An antibody Fv against a winged helix-turn-helix domain

The binder covers a surface of helices, loops and a short stretch of strand, where exposed leucines lie between glutamates and lysines. The target is an ArnR1-like winged helix-turn-helix domain-containing protein from Adhaeribacter, possibly just one domain of it. Structures and effects on binding all come from computation, and none is measured.

Target sequence: MVASKEIIPLDDVKKEMLEFCLEPHNQKTILEHIRVPVSTDNYKRYVAVLLKQRFIKSDQERNRNSIKQQYVITQKGLNYLKSIS

Starting design: VH: QVQLQESGPGLVKPSETLSLTCAVSGHSITSGVLDGWIRQPPGRGLEWIGSISYDGTTYTNPSLKSRATISVDTSKNQFSLKLNSVTAADTAVYYCARAAILTGAIIYWGQGTLVTVSS VL: DIQLTQSPSFLSASVGDRVTIICRASQGVDDRLAWYQQKPGKAPKLLIYAADILKSGVPSRFSGSGSGTEFTLTISSLQPEDFATYYCQQGLNNTITFGQGTKVEIK

The two are predicted to dock like this:
């Protein structure tokens, strides 16, 4: 029996993602941290949404290679974590 | 999985230099964090020794500044402590630690290594 | 130099009690305040960061509050596994100071 593939809502993993990004991480390690497959769809579903919300930012140490690009929490992301605490 | 692992001699003679290395695995030594050292004498509280950024900038406890040197080797993904002129008062468990700059909180600790200063 | 003083230094309480530990800073540290739990022979464990954010995986009976110079760690209903020493830590301007610790003993 092939296991069903569940789509985990962003709101269920958002705190864990932001807390993980207290230090810089690339998209692969972020997606592995929340235990979802590394894919373009999951990048868009989870990482790109947090970027659009400005809760994380590019660490700017790396150029525009998206696979190697690292992301770190912003002050806005930290303020979000405080609002749900 | 980010892990910090201390290594170095467990016994150091008085007046000599205590030298420890921390190996970082699962993440690189990079911007956004400070990597450093915290010690705890047996049965006593935690004392910050100092921290280093990936670019080599150091921050050191003023009480230890004359004796403590912290260095980083980003190619080996390691950072180190040298503490000169040790005495029995320097006997402690030594932890390597990673702090997130945005919050100032230590997010990863090594397991600690006991260093005894004794004749 | 920023100094942190914890109150009390020792605490004896029963299972189910509400426990409050206070951390006072000699000058303002904004929200750059964290709380750690340490059990004998183990490295400290992060409980609370940024004064009031509960670290993932930490039981919800733990909470933090405060800003500036006075901060509180609260355990709403003390459990047997909460027997430990608790430390506050400031991290303003890339420096670190710890409080002297609060040892919590179960009656």
């Amino acid at each position: 029996m092939v296991a069903s593939k569940e789509i985990i809502p962003l709101d269920d993993v958002k705190k864990e993602m932001l807390e993980f990004c207290l230090e810089p991480h690339n998209q692969k390690t972020i997606l592995e941290h929340i235990r979802v497959p590394v894919s373009t769809d999951n990048y868009k579903r989870y990482v790109a949404v947090l970027l659009k919300q400005r809760f994380i930012k590019s660490d700017q140490e790396r150029n525009r290679n998206s696979i190697k690009q690292q992301y770190v929490i912003t002050q806005k992301g930290l303020n979000y974590l405080k609002s749900i605490s | 999985q980010v892990q910090l692992q201390e290594s170095g001699p467990g016994l150091v003679k008085p007046s000599e230099t205590l030298s420890l290395t921390c190996a970082v695995s699962g993440h690189s030594i990079t911007s956004g964090v400070l990597d450093g050292w915290i010690r705890q004498p047996p049965g006593r509280g935690l004392e910050w020794i100092g921290s280093i950024s990936y670019d080599g900038t150091t921050y050191t406890n003023p009480s230890l500044k004359s004796r403590a040197t912290i260095s980083v080797d980003t190619s080996k993904n390691q950072f180190s402590l040298k503490l000169n002129s040790v005495t029995a008062a320097d006997t402690a468990v030594y932890y390597c630690a990673r702090a997130a700059i945005l919050t100032g909180a230590i997010i990863y600790w090594g397991q600690g290594t006991l260093v005894t200063v004794s004749s | 130099d920023i100094q942190l003083t914890q109150s009390p230094s020792f605490l004896s309480a029963s299972v189910g009690d509400r426990v409050t530990i206070i951390c006072r800073a000699s000058q303002g540290v904004d929200d750059r305040l964290a709380w750690y739990q340490q059990k004998p022979g183990k490295a400290p464990k992060l409980l609370i960061y940024a004064a009031d954010i509960l670290k993932s995986g930490v039981p919800s009976r733990f909470s933090g509050s405060g800003s500036g110079t006075e901060f509180t760690l609260t355990i709403s209903s003390l459990q047997p596994e909460d027997f430990a020493t608790y430390y506050c830590q400031q991290g303003l301007n890339n420096t670190i100071t710890f409080g002297q610790g609060t040892k919590v003993e179960i009656k």

H: and L: mark the binder's heavy and light chains, and residues without a prefix belong to the target. Numbering runs sequentially along each chain, without an antibody numbering scheme. Each step is compared with the working design, the best so far.

At the outset, CDR-H3 lies against Leu22, Glu23, Ile73 and Leu78, with CDR-H1 beside Pro24. The light chain reaches from Lys15 and Glu19 across to Leu81 and Lys82.

1. What does H:p.Asp35Tyr + H:p.Asp55Ser + H:p.Thr58Ser do to the interaction with the target? It is predicted to loosen it greatly, so the working design stays. These CDR-H1 and CDR-H2 positions have no steady target contact before or after. Yet H:His27 stops packing on Glu23 and Pro24, and H:Tyr108 loses its hydrogen bond to Glu23. Other contacts form, suggesting an indirect shift of the loops.

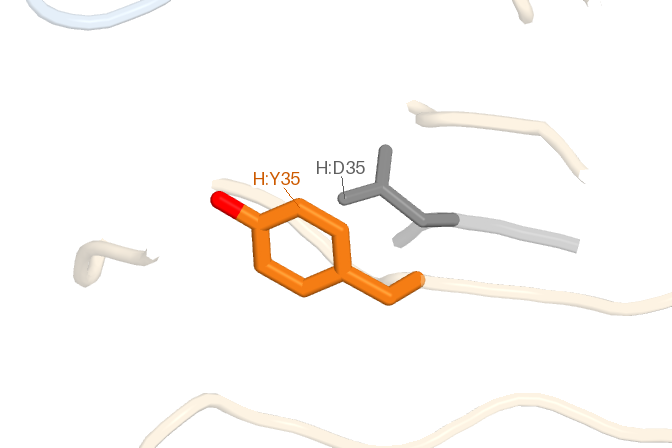
The site of H:p.Asp35Tyr, with old side chains gray, new ones orange and target residues blue in all close-ups, though no target residue is near enough to appear here. Each close-up shows one of several predicted models, with close polar atoms joined by dashes; the description keeps to bonds found in a majority of the models.

2. Is binding better after H:p.Thr103Val? Better, yes, by prediction, and the mutation is kept. Threonine at this CDR-H3 position packs against Leu78, while valine reaches Leu22 as well. Replacing a hydroxyl with a methyl preserves the branched shape and plausibly suits the two leucines, though the benefit may depend on the surrounding residues.

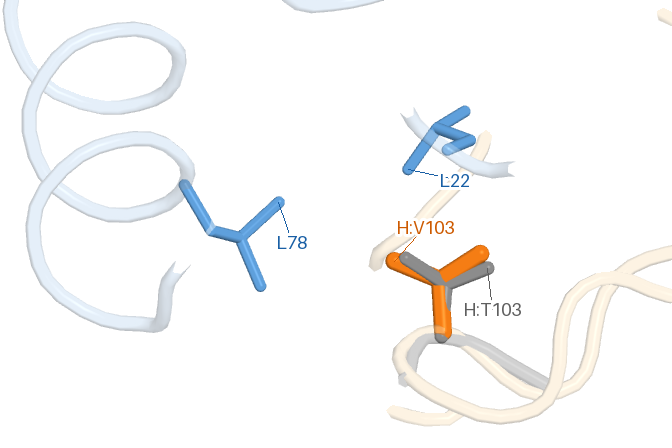
H:p.Thr103Val beside Leu22 and Leu78.

3. Is H:p.Tyr54Arg likely to make the binder stickier toward the target? No, predicted binding is about unchanged, and tyrosine stays. Neither side chain makes a lasting target contact from CDR-H2, so the new charge apparently finds no partner. Elsewhere, L:Asp31 stops packing against Lys82.

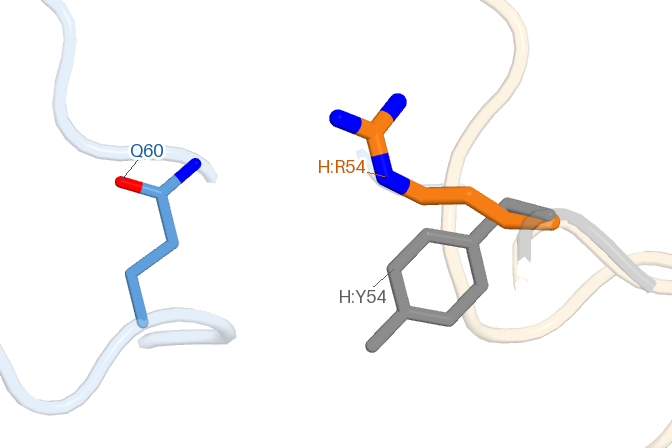
H:p.Tyr54Arg near Gln60.

4. If L:p.Ile53Thr were the only difference from the working design, would binding remain the same? No, it is expected to decrease, and the mutation is dropped. In CDR-L2, isoleucine rests against Leu78, Leu81 and Lys82, whereas threonine holds only Leu81. L:Asp31 also loses its packing on Lys82. The shorter side chain may cover too little of this helix while gaining no polar bond in return.

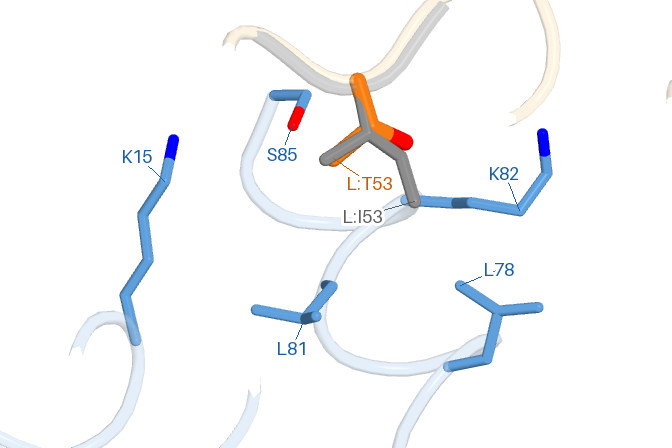
L:p.Ile53Thr with Lys15, Leu78, Leu81, Lys82 and Ser85.

5. What does L:p.Asp52Ser do to the interaction? It tightens the modelled interaction and joins the working design. This CDR-L2 aspartate forms a salt bridge with Lys82, while serine only grazes Lys82 and Ser85. The backbone hydrogen bond from L:Ala50 to Lys82 goes too, so the contacts do not explain the gain. Possibly the aspartate costs more to strip of water than it returns, given that L:Asp31 already pairs with that lysine.

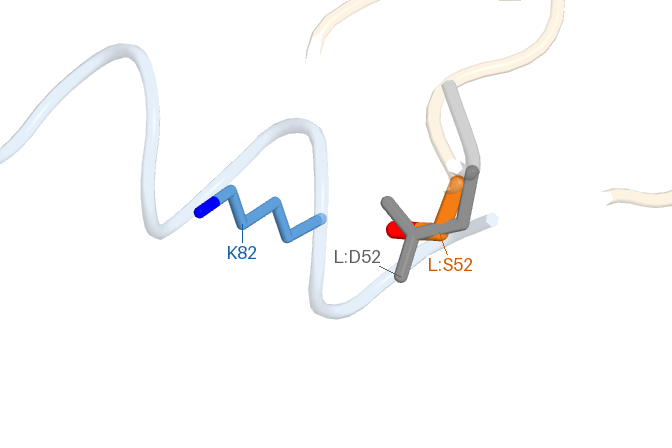
L:p.Asp52Ser beside Lys82.

6. Is binding better after L:p.Ile53Tyr? No, it is predicted to be far worse, and isoleucine stays. Tyrosine keeps the packing on Leu81 and Lys82 but misses Leu78. That small change hardly accounts for so large a loss, and the rigid ring may simply be too bulky against this helix.

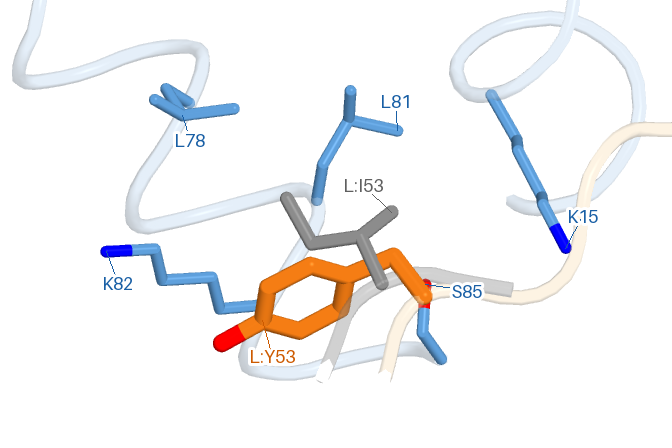
L:p.Ile53Tyr with Lys15, Leu78, Leu81, Lys82 and Ser85.

7. Is H:p.Ser31Tyr + H:p.Asp35Glu + H:p.Tyr108Arg likely to make the binder stickier? Yes, stickier in the prediction, and all three are carried forward. In CDR-H1, H:Tyr31 trades serine's hydrogen bond to Asp59 for packing on Pro24 and Arg62, while H:Glu35 remains clear of the target. In CDR-H3, H:Arg108 replaces tyrosine's hydrogen bond and packing at Glu23 with a salt bridge. H:Ile107 also gains Leu22, and L:Ser56 bonds to Glu16. A ring against proline and a positive charge beside glutamate both make chemical sense, but the credit belongs to the set.

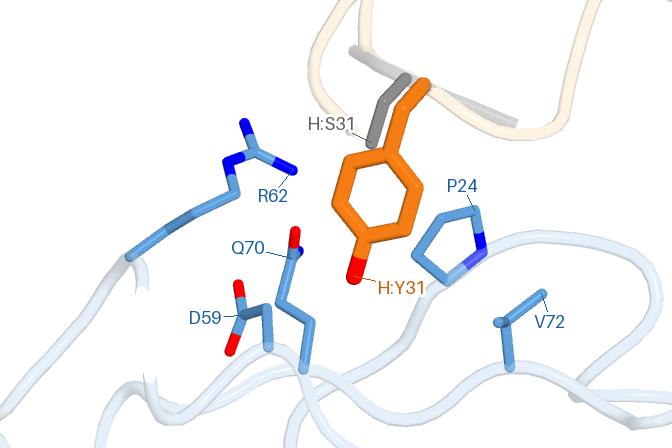
H:p.Ser31Tyr with Pro24, Asp59, Arg62, Gln70 and Val72.

8. If H:p.Tyr31Arg + H:p.Val103Tyr + L:p.Ser52His were the only difference, would binding remain the same? No, computed binding falls steeply, and the set is discarded. H:Arg31 leaves Pro24 and Arg62 for Gln60 and a salt bridge with Asp59. H:Tyr103 touches the same leucines as valine, but H:Ile107 slips off Leu22. L:His52 packs on Lys82, where serine makes little contact. Crowding at the leucines or the lost Pro24 packing could be responsible, though this step cannot separate the causes.

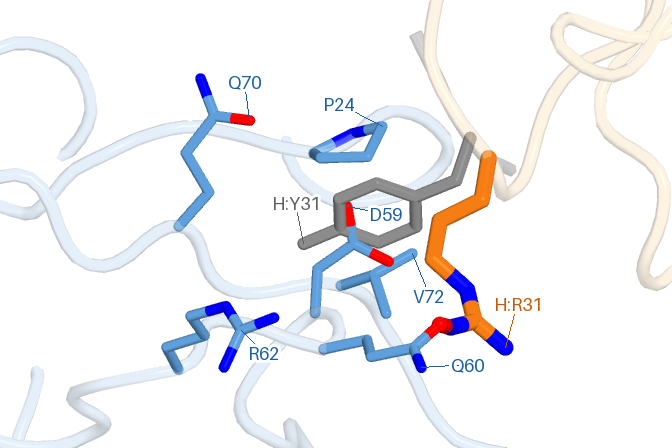
H:p.Tyr31Arg with Pro24, Asp59, Gln60, Arg62, Gln70 and Val72.

9. What does H:p.Val33Leu + H:p.Arg108His + L:p.Ser56Asn do to the interaction? Nothing notable is predicted, and the working design stands. H:Leu33 adds Pro24 to valine's packing on Glu23, while H:His108 meets Glu23 with a hydrogen bond in place of the salt bridge. L:Asn56 keeps the backbone bond to Glu19 but loses Glu16, and H:Ile107 leaves Leu22. Gains and losses may cancel.

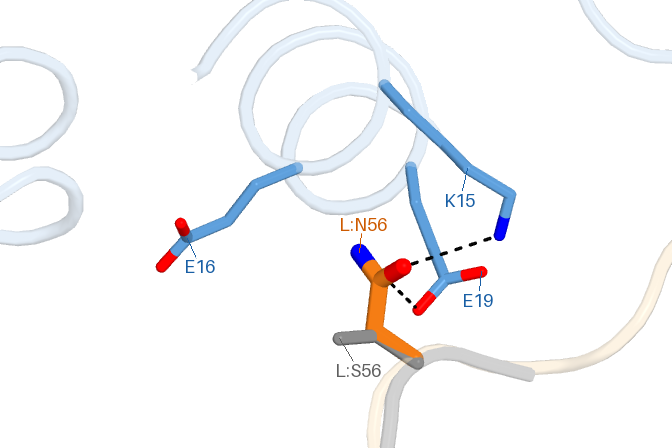
L:p.Ser56Asn with Lys15, Glu16 and Glu19.

10. Is binding better after H:p.Val103Tyr + H:p.Arg108Tyr + L:p.Tyr49Arg? No, the prediction is far worse, and none is kept. The variant has no reliable placement on the target, so its contacts are unknown. The mutations replace the valine on Leu22 and Leu78, an arginine paired with Glu23, and the framework residue L:Tyr49, which hydrogen-bonds to Glu19 and packs on Glu19 and Leu22. H:Tyr103 also features in step 8, making it a suspect, but it is not tested alone.

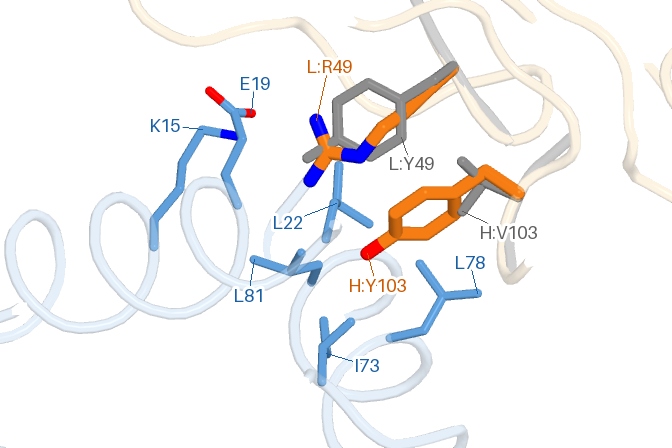
L:p.Tyr49Arg and H:p.Val103Tyr, overlaid on the earlier design's pose, with Lys15, Glu19, Leu22, Ile73, Leu78 and Leu81.

11. Is H:p.Gly32Phe likely to make the binder stickier? No, modelled binding hardly moves, and glycine stays. Glycine in CDR-H1 only brushes Leu22, whereas phenylalanine lies against Pro24, Lys57, Asp59 and Val72. Meanwhile, L:Lys55 loses its salt bridge with Glu19. That loss, or the cost of covering charged groups, may offset the extra packing.

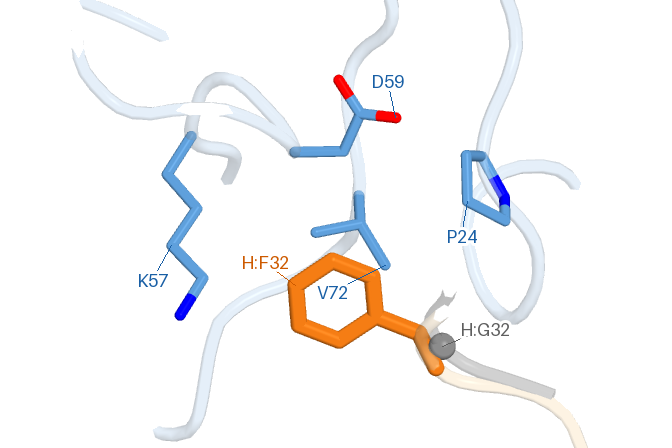
H:p.Gly32Phe with Pro24, Lys57, Asp59 and Val72.

12. If H:p.Asp55Ser were the only difference, would binding remain the same? Yes, it is expected to stay about level, and the mutation is not adopted. Neither residue holds a steady contact with the target. This points to H:p.Asp35Tyr, H:p.Thr58Ser or the combination as the trouble in step 1, although the background has since changed.

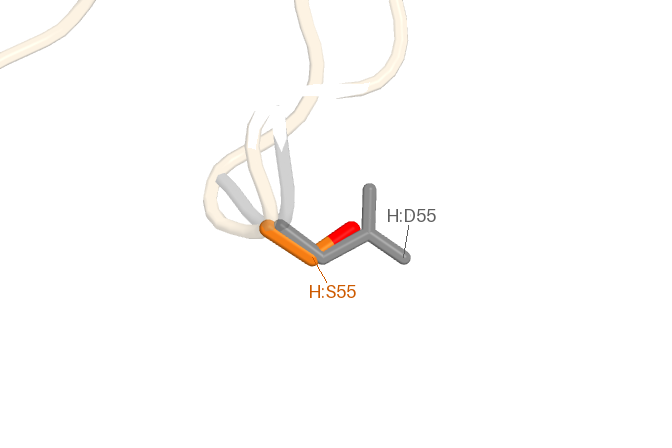
H:p.Asp55Ser, with no target residue near enough to draw.

13. What does H:p.Tyr31Ser + H:p.Ile107His + H:p.Arg108Tyr do to the interaction? It loosens the predicted interaction and is set aside. H:Ser31 gives up the packing on Pro24 and Arg62, H:His107 the packing on Leu22 and Glu23, and H:Tyr108 the salt bridge with Glu23. Each now just skims the target. H:His27 gains a hydrogen bond to His25, but it and H:Thr30 stop packing on Pro24, and H:Ala100 leaves Leu22. The heavy chain seems to lose its close fit along this stretch.

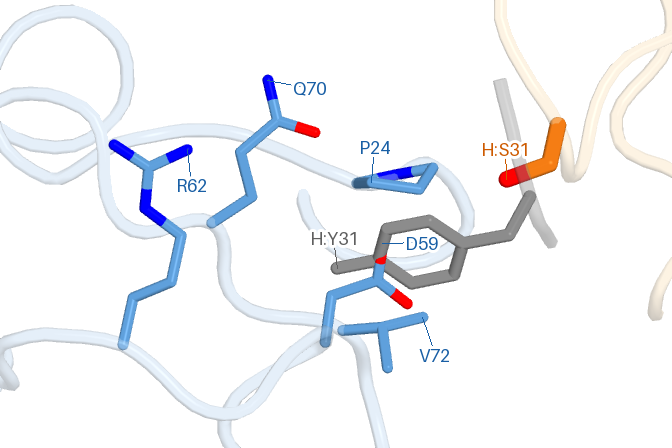
H:p.Tyr31Ser with Pro24, Asp59, Arg62, Gln70 and Val72.

14. Is binding better after H:p.Ala100Glu? No, it is computed to be far worse, so alanine stays. Both residues pack on Leu22 from CDR-H3, but glutamate brings a negative charge onto a nonpolar side chain flanked by Glu19 and Glu23. Burying that charge near other acids is probably costly. Although contacts form elsewhere, H:His27 loses its packing on Pro24 and His25.

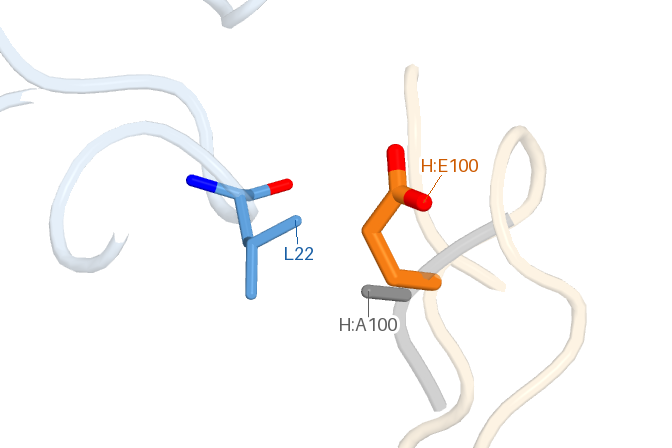
H:p.Ala100Glu beside Leu22.

15. Is H:p.Val103Thr likely to make the binder stickier? No, predicted binding is about the same, and valine stays. Threonine keeps Leu78 and loses Leu22, reversing step 2 without a matching penalty. New contacts may compensate: H:Tyr31 bonds to the Gln70 backbone, H:Leu102 packs on Gln75, and L:Asp31 packs on Lys82. Valine's advantage appears to depend on context.

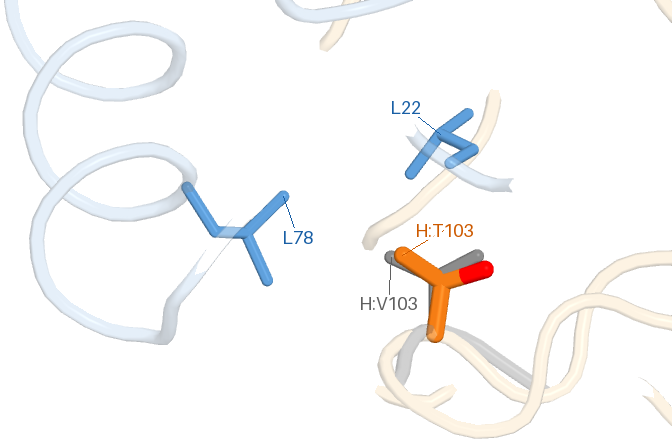
H:p.Val103Thr beside Leu22 and Leu78.

16. If L:p.Ile53Glu were the only difference, would binding remain the same? Yes, roughly, according to the prediction, and isoleucine is retained. Here isoleucine packs on Leu81 and Lys82. Glutamate keeps Lys82 and hydrogen-bonds to Ser85, while L:Tyr49 takes over Leu81. A flexible side chain able to reach a polar partner may succeed in offsetting lost packing where threonine and tyrosine do not.

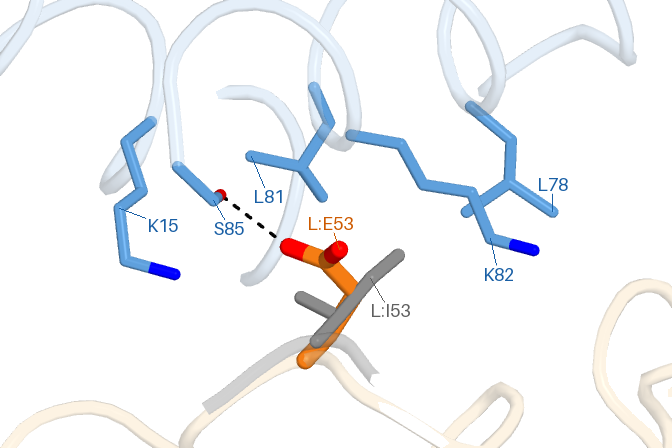
L:p.Ile53Glu with Lys15, Leu78, Leu81, Lys82 and Ser85.

17. What does L:p.Lys55Tyr do to the interaction? The modelled interaction holds about steady, and lysine stays. Tyrosine preserves this CDR-L2 position's packing on Glu19 but cannot form its salt bridge. The L:Ser56 side chain switches its hydrogen bond from Glu16 to Glu19, perhaps making up the difference.

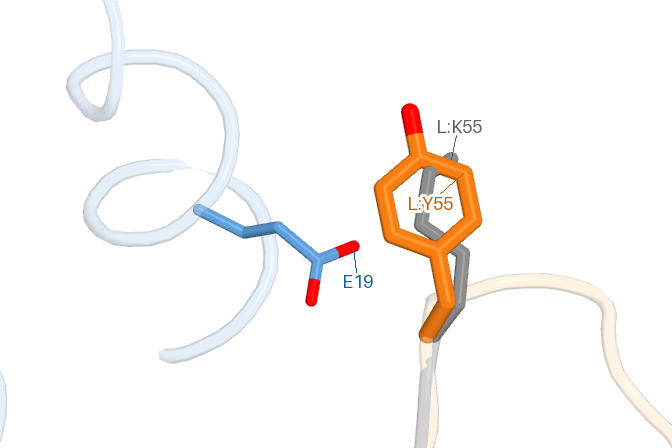
L:p.Lys55Tyr beside Glu19.

The best design is the one reached in step 7, carrying H:p.Ser31Tyr + H:p.Asp35Glu + H:p.Thr103Val + H:p.Tyr108Arg + L:p.Asp52Ser. Its interface is modelled with confidence, and it is predicted to bind far better than the starting design.

Final design: VH: QVQLQESGPGLVKPSETLSLTCAVSGHSITYGVLEGWIRQPPGRGLEWIGSISYDGTTYTNPSLKSRATISVDTSKNQFSLKLNSVTAADTAVYYCARAAILVGAIIRWGQGTLVTVSS VL: DIQLTQSPSFLSASVGDRVTIICRASQGVDDRLAWYQQKPGKAPKLLIYAASILKSGVPSRFSGSGSGTEFTLTISSLQPEDFATYYCQQGLNNTITFGQGTKVEIK

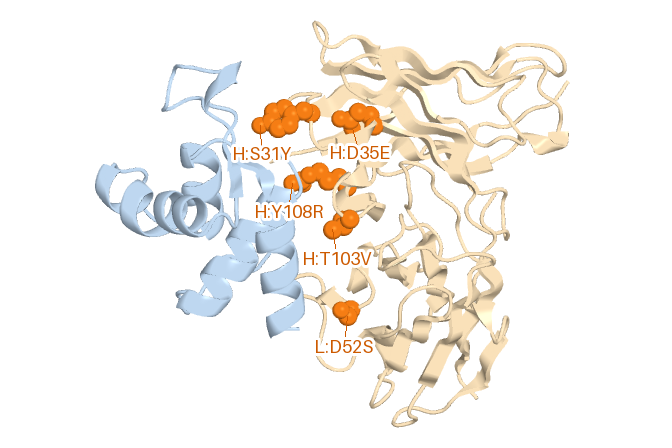
The whole final complex, with the target pale blue, the binder pale orange and the side chains that differ from the start shown as orange spheres.

For this target, the predictions favor nonpolar cover over Leu22, Ile73 and Leu78, supplied by H:Ala100, H:Leu102, H:Val103 and H:Ile107, with threonine tolerated at H:103 in the final background. Around that core, they favor positive or hydrogen-bonding partners for the glutamates: H:Arg98 and H:Arg108 at Glu23, and L:Tyr49, L:Lys55 and L:Ser56 at Glu19. H:Tyr31 on Pro24 belongs to the favored design, though its own contribution is not isolated. Near Lys82, where L:Asp31 supplies a salt bridge, they prefer serine to aspartate at L:52 and accept isoleucine or glutamate at L:53.

The predictions argue against an acid at H:100 and against threonine or tyrosine at L:53. Less certainly, since these appear only in combinations, they discourage tyrosine at H:35 or H:103. An added contact or salt bridge does not by itself improve predicted binding.